# Substitutions in a nanobody against a DUF1801 domain-containing protein

The target is a DUF1801 domain-containing protein from a Chloroflexota bacterium.

Target sequence: MRGVMTQMKGKTSQSKPRDVEAYIAAAPKAVQTLLNELRQVIKSAAPQAKEKISYGMPSYDHHGRVAYFAGYEGHVGLYGVAHVKTAHDDEVTQYLESQSTLRFPVGQRLPVALIRKLIEARVKENEAERP

Starting nanobody, numbered sequentially: QVQLQQSGGGLVQAGGSLRLSCAASGRTSSILATGWFRQAPGKEREFVGGIFLPFGSTTYADSVRGRFTISRDDAKATVYLQMNSLKPEDTAVYYCATEDIYYSSSRGGNFSIWGQGTQVTVSS

Predicted complex (target, then binder):
Amino acid sequence: MRGVMTQMKGKTSQSKPRDVEAYIAAAPKAVQTLLNELRQVIKSAAPQAKEKISYGMPSYDHHGRVAYFAGYEGHVGLYGVAHVKTAHDDEVTQYLESQSTLRFPVGQRLPVALIRKLIEARVKENEAERP
Amino acid sequence: QVQLQQSGGGLVQAGGSLRLSCAASGRTSSILATGWFRQAPGKEREFVGGIFLPFGSTTYADSVRGRFTISRDDAKATVYLQMNSLKPEDTAVYYCATEDIYYSSSRGGNFSIWGQGTQVTVSS
């Protein structure tokens, strides 16, 4: 599995997408709805974050990195918020792929409330560490 | 915490090659990305390239694209910068830096932890 690069097996991965809309449009059809939902949750949870493309994938910055996400053939990955202190239960654990990575398979509803909490907590961490 | 140790710099003739190493120690599982930067005398520090560690995606500045390659050895927690076809204008102090999930940075964008720097000098 190679993430978005693998999903562009049809012809090209030569250039990075210009924006998040272009990224999602080039992602596998099976995950495009999930990617759009994830994008909206992040934007609503971090309304002041700057949306851009980094490392060929959507990224969000507010006084430092908030999150990255990427689409794969059968799931989406959310990077950089898995360890953020939250009042969470087993829910985070079921999506945890690694310390840096949450994995959300197609065919399941995104845990919107969980993702919002993680993004909001990361925003607070960044704001507390401002010089 | 994470600490970075750089190695591999030196003097090389134009057209030559060098490989820089950036070895991470400590809580290395917290590293999301490693970037390479350089600063020539009297100039601002500039981004050279980087790697997003969860799936190995790389990016490069236009000035080095096609000549420099970033790779990694996860077992050694080490990222490399292979520099080929070196030119005198590549002369600089090279820094590696990491984007860590625990920290945010105001100085280098998302890069919060920096190596000590390695001199690269390319003679004509």

All complexes described here are computed models, and the binding outcomes are predictions drawn from them, not measurements.

## Step 1: E99L

Binder E99, in CDR3, forms a salt bridge with target R65, hydrogen-bonds to target Y68 and lies against both. The E99L variant is predicted to bind far more weakly than the parent, the best design so far. No reliable complex emerges. Leucine offers neither charge nor side-chain hydrogen bonding, which probably suits this polar site poorly.

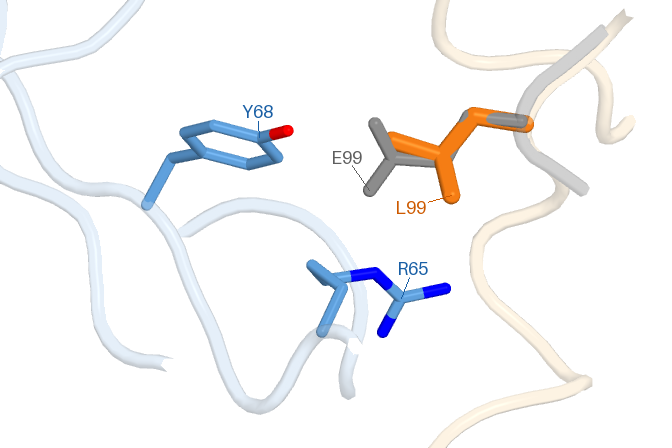
E99L laid onto the parent's pose near target R65 and Y68, with the old side chain gray, the new one orange and target residues blue. Only one of the repeated predictions is pictured each time, with dashes for its possible hydrogen bonds; the text follows the consensus of the predictions, so the two can differ.

## Step 2: I51Y, P54T and E99Q

In CDR2, I51 grazes target Y55 and P54 rests on target Y79, while CDR3 E99 engages target R65 and Y68. As a result of these substitutions, much predicted affinity is lost. The binder's placement becomes uncertain. Removing the charge or the rigid proline could contribute, but the effects cannot be separated.

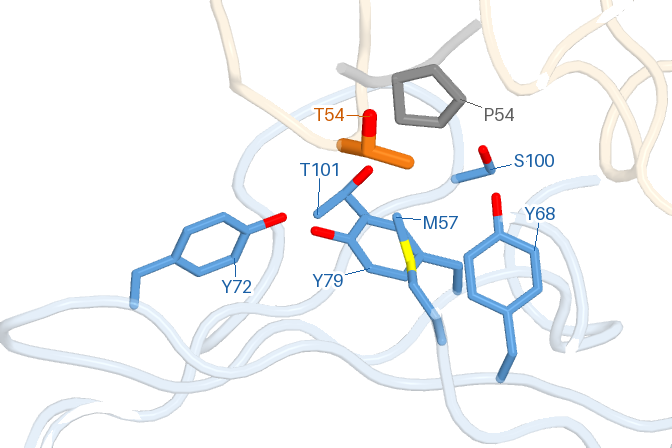
P54T with target M57, Y68, Y72 and Y79.

## Step 3: Y103F

CDR3 Y103 hydrogen-bonds to target R122 through its backbone. The Y103F variant is expected to bind about as well as the parent, which is retained. The backbone bond persists, and the tyrosine hydroxyl appears dispensable.

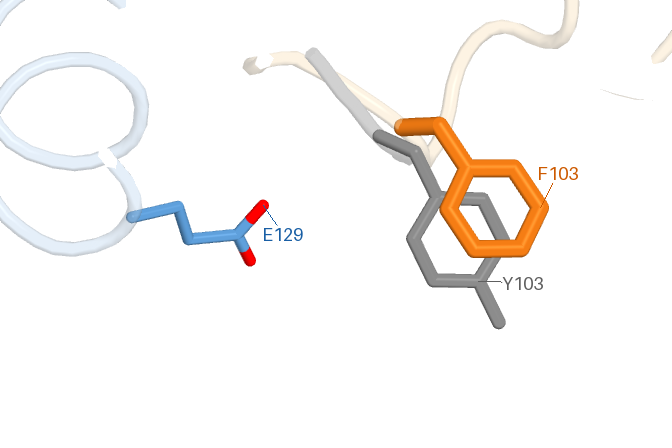
Y103F with target E129.

## Step 4: L32I

CDR1 L32 sits against target R65, Y68 and G80. Following L32I, predicted affinity decreases relative to the parent. Isoleucine contacts target Y79 and S100 instead. Branching nearer the backbone probably prevents it from filling the space that leucine occupies.

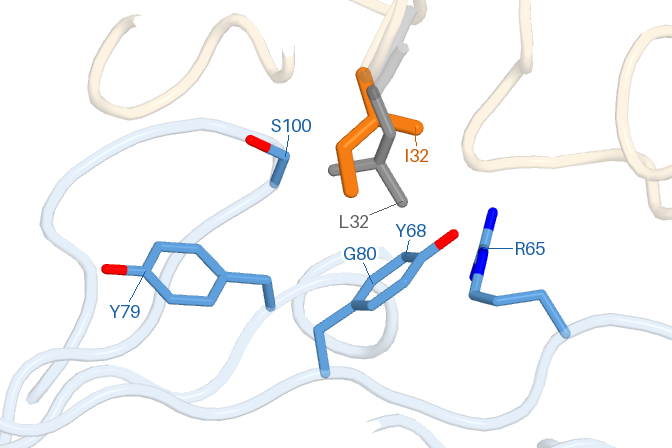
L32I with target R65, Y68, Y79, G80 and S100.

## Step 5: I101Y, Y102E and N110Y

In CDR3, I101 lies against target H83, Q99 and S100, and its backbone bonds to target R65, H83 and R122. Binder Y102 contacts target H83 and bonds to target Q99, while N110 meets target R65 and bonds to its backbone. Modeled binding of this variant is weaker than the parent's.

Binder Y101 adds contact with target A82 and a hydrogen bond to target Q99, but loses the backbone bond to H83. Binder E102 makes only glancing contacts, Y110 reaches target D61 and G64, and S104 gains bonds to target R65 and R122. These gains may fail to offset the looser hold around target H83.

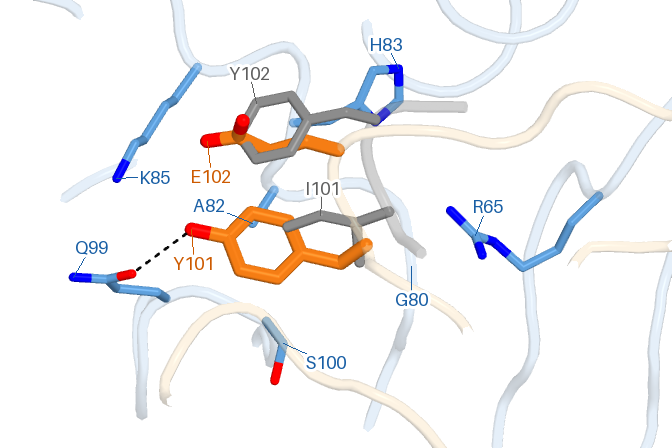
I101Y and Y102E with target R65, A82, H83, Q99 and S100.

## Step 6: F52M, T59M and N110D

CDR2 F52 nestles among target Y55, M57, Y68 and Y79. Binder T59 contacts target Y55, and N110 engages target R65. Together these substitutions cause a large loss of predicted affinity. The model yields no dependable pose. Removing the ring from an aromatic patch is a plausible cause, though not one isolated here.

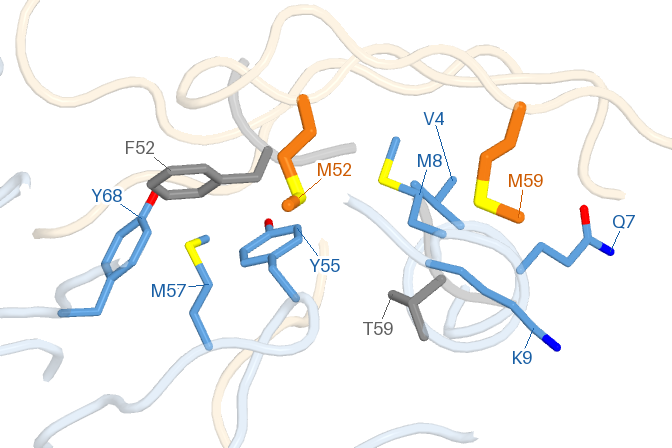
F52M and T59M with target Y55, M57 and Y68.

## Step 7: I51D, F55Y and Y102F

Binder I51 brushes target Y55, binder F55 rests on target M57 and Y79, and binder Y102 engages target H83 and Q99. The variant is predicted to bind far worse than the parent. It has no well-defined placement, so contacts cannot explain the result. Introducing a charge at hydrophobic position 51 may disturb the nanobody itself.

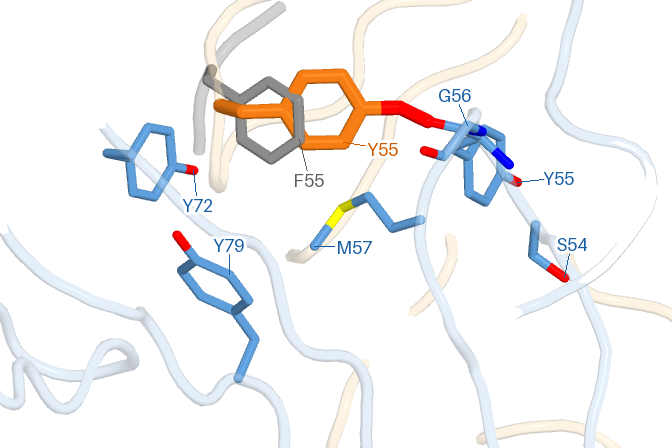
F55Y with target Y55, M57, Y72 and Y79.

## Step 8: L32V

Binder L32 contacts target R65, Y68 and G80. With L32V, computed affinity falls sharply. Valine meets only target Y79 and the pose shifts: binder S29 loses its bond to target Q99, and binder I101 loses its hold on target Q99 and its backbone bond to H83. Valine branches like isoleucine but is shorter, which may explain the greater penalty.

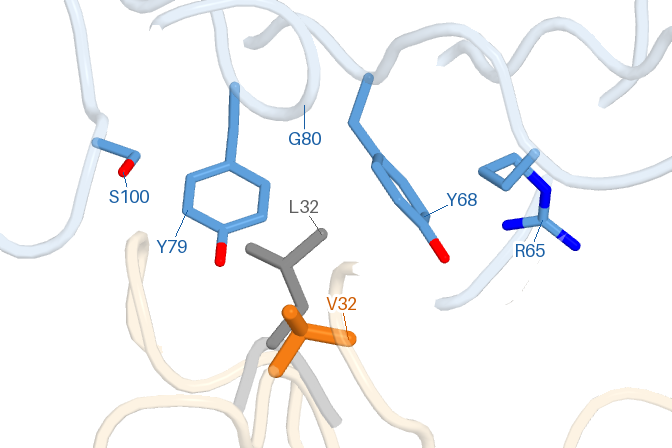
L32V with target R65, Y68, Y79, G80 and S100.

## Step 9: S29L, E99W and F111I

CDR1 S29 hydrogen-bonds to target Q99. In CDR3, E99 engages target R65 and Y68, and F111 skims target Y55. This variant's predicted binding is far weaker than the parent's. No trustworthy complex forms. Replacing binder E99 again accompanies a large loss, although the other substitutions may contribute.

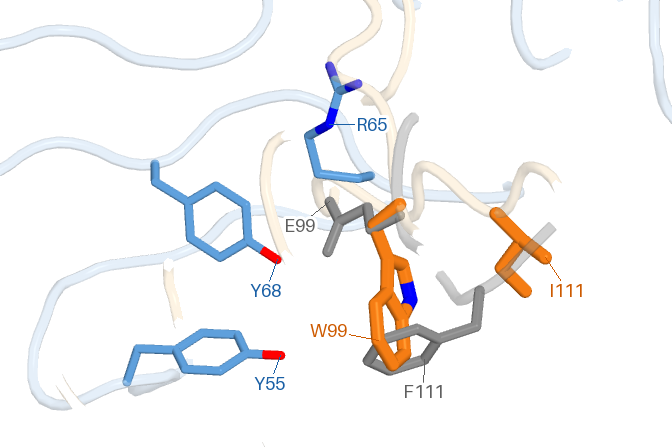
E99W and F111I laid onto the parent's pose, with target Y55, R65 and Y68.

## Step 10: F52L

Binder F52 lies among target Y55, M57, Y68 and Y79. As a result of F52L alone, predicted affinity is greatly reduced. The pose is no longer reliably defined. Hydrophobicity alone seems insufficient, and a broad, flat ring probably fits these tyrosines better.

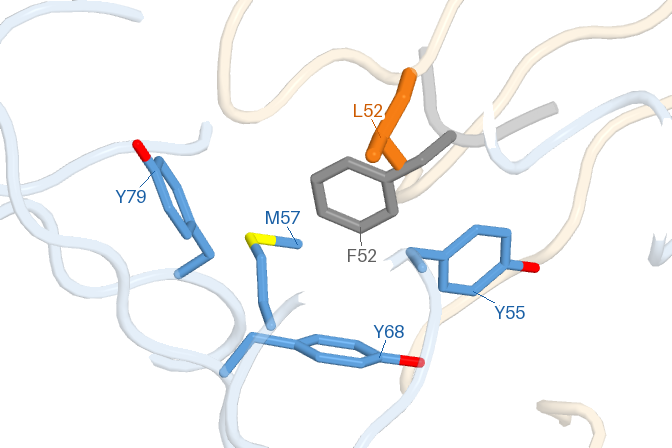
F52L with target Y55, M57, Y68 and Y79.

## Step 11: L32Y

Binder L32 fits against target R65, Y68 and G80. The L32Y variant is expected to bind far worse than the parent. Tyrosine still contacts target Y68 and G80, but not R65. The backbones of binder D100 and I101 lose their bonds to target R65, and binder E99 no longer lies against Y68. The larger ring may crowd CDR3 out of position.

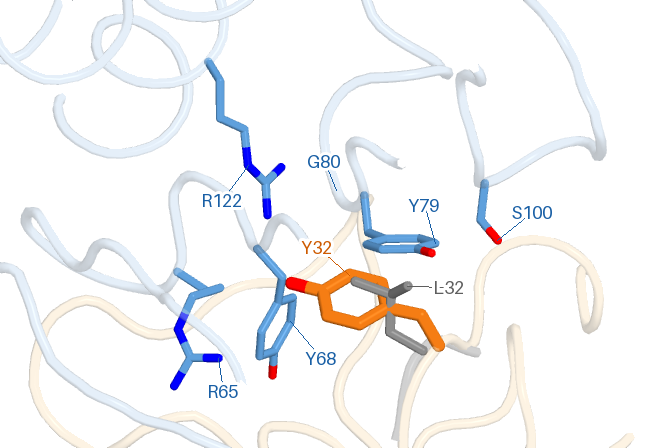
L32Y with target R65, Y68, Y79 and G80.

## Step 12: D100Y

CDR3 D100 bonds to target R65 through its backbone. Following D100Y, predicted affinity is maintained, and the parent stays. Tyrosine only brushes target R65. Binder L32 gains contact with target S100, while S29 loses its bond to target Q99. The side chain at binder position 100 appears to matter little.

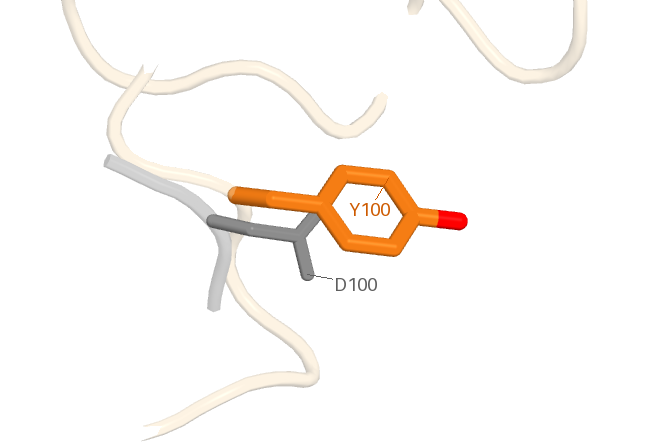
D100Y, with no target residue near enough to be drawn.

## Step 13: F55I

CDR2 F55 rests on target M57 and Y79. Predicted binding of the F55I variant is stronger than the parent's, and it becomes the new parent. Isoleucine meets the same target residues, so the contacts do not explain the gain. A compact aliphatic group may simply fit this surface more comfortably.

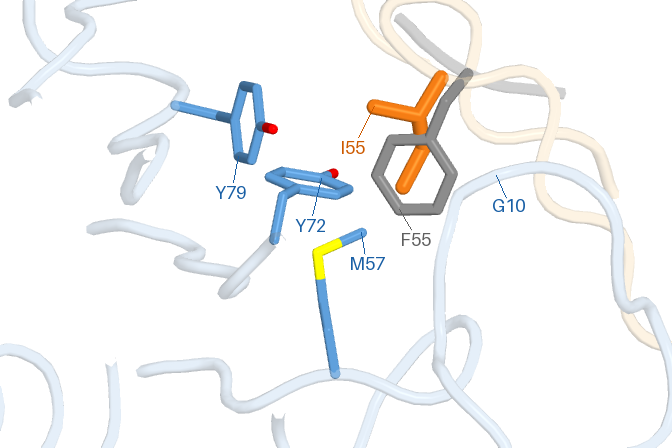
F55I with target G10, M57, Y72 and Y79.

## Step 14: I51V, F52L and G56D

In CDR2, I51 grazes target Y55, F52 contacts target Y55, M57, Y68 and Y79, and G56 has no consistent partner. With these substitutions, predicted affinity is lost, and the F55I parent remains.

Binder V51 still grazes target Y55, and D56 brushes target M8. Binder L52 keeps the other contacts of phenylalanine, but neither it nor P54 reaches target Y79. The backbone bond to target R122 moves from binder Y103 to Y102. Poorer coverage of Y79 is a possible cause, consistent with F52L alone being unfavorable.

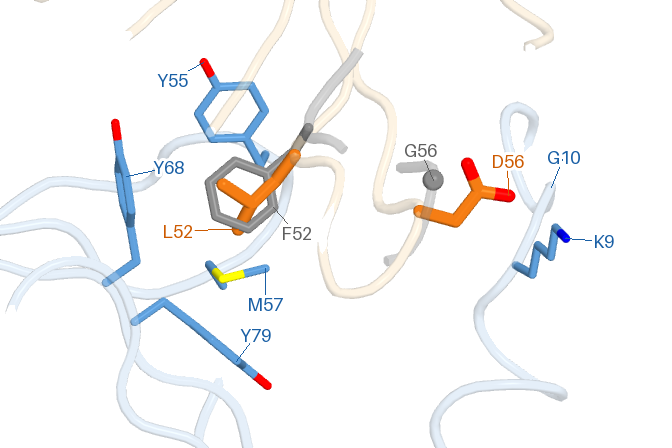
F52L and G56D with target Y55, M57, Y68 and Y79.

## Step 15: I101L, S105G and N110G

In this parent's CDR3, I101 contacts target H83 and Q99, with backbone bonds to target R65 and H83. Binder S105 skims target H63 and G64, and N110 engages target R65. The variant is predicted to bind better and becomes the parent.

Binder L101 adds contacts with target G80 and S100 and a backbone bond to R122. G105 touches the target only lightly, and G110 has no consistent partner. Binder S104 gains a backbone bond with target R65 and contact with N126. Binder E99 gives up its salt bridge and its close packing against target R65 and Y68, but gains a hydrogen bond to target Y55. The glycines may let the loop settle around a better-fitting leucine, though no substitution can be credited individually.

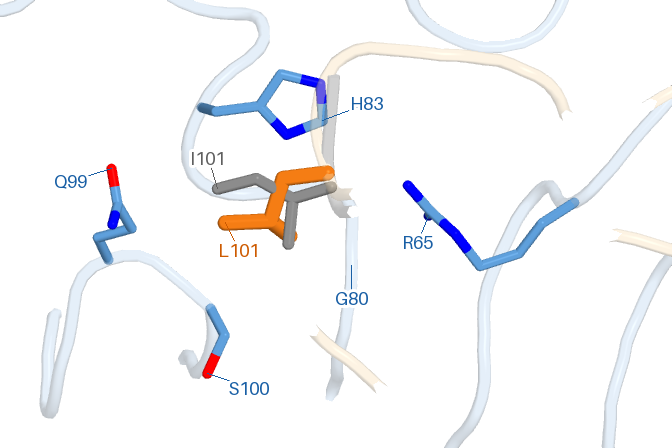
I101L with target R65, G80, H83, Q99 and S100.

## Step 16: I55F, L101M and Y103S

Binder I55 rests on target M57 and Y79. Binder L101 contacts target G80, H83, Q99 and S100, with backbone bonds to R65, H83 and R122. The backbone of binder Y103 also bonds to target R122. Following these substitutions, computed affinity drops steeply, and the parent is kept.

Binder F55 and S103 preserve their predecessors' contacts, but M101 loses target G80 and the bond to R65. Binder L32 trades target Y68 for G80, and E99 trades its bond to target Y55 for the R65 salt bridge. Reversing the favorable F55I probably contributes, and altered CDR3 seating may add to the loss.

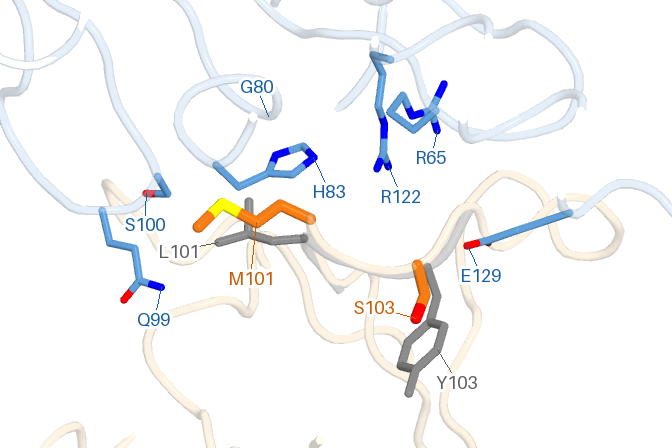
L101M and Y103S with target R65, G80, H83 and R122.

## Step 17: A33E

CDR1 A33 lies against target Y55. The A33E variant has weaker predicted binding than the parent and is not carried forward. Glutamate keeps the contact and hydrogen-bonds to target Y55, but binder S57 and E99 lose their bonds to that residue. Binder L32 loses target Y68, while E99 regains the salt bridge. The longer, charged side chain seems to displace existing interactions.

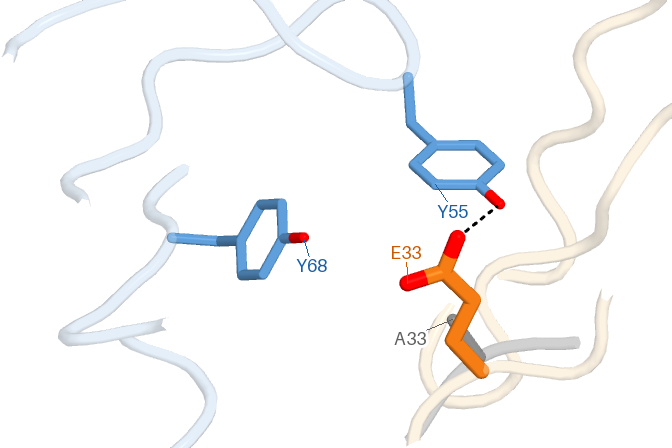
A33E with target Y55 and Y68.

## The resulting design and what the target favors

The best design carries F55I, I101L, S105G and N110G. It has a confidently modeled interface and is predicted to bind far better than the starting nanobody.

Final sequence: QVQLQQSGGGLVQAGGSLRLSCAASGRTSSILATGWFRQAPGKEREFVGGIFLPIGSTTYADSVRGRFTISRDDAKATVYLQMNSLKPEDTAVYYCATEDLYYSGSRGGGFSIWGQGTQVTVSS

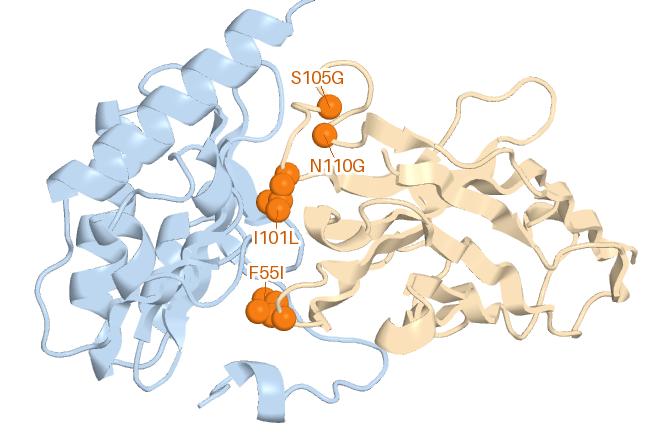
The final complex, with the target pale blue, the binder pale orange and side chains that differ from the start as orange spheres.

On the patch formed by target Y55, M57, Y68 and Y79, the predictions favor an aromatic phenylalanine at binder position 52, isoleucine over phenylalanine at 55, and small alanine over glutamate at 33. Beside target R65 and Y68, they favor leucine at binder position 32 over both β-branched residues and bulky tyrosine.

Glutamate is favored at binder position 99, where every variant that replaces it fares far worse. The best design uses it to hydrogen-bond to target Y55 and Y68, so the salt bridge appears optional.

Further along CDR3, the predictions favor backbone bonding to target R65, H83 and R122, with leucine at 101 and glycines at 105 and 110 supported as a set. Binder positions 100 and 103 tolerate the single substitutions tried. They disfavor changes that add a local contact while disrupting the surrounding hydrogen bonds.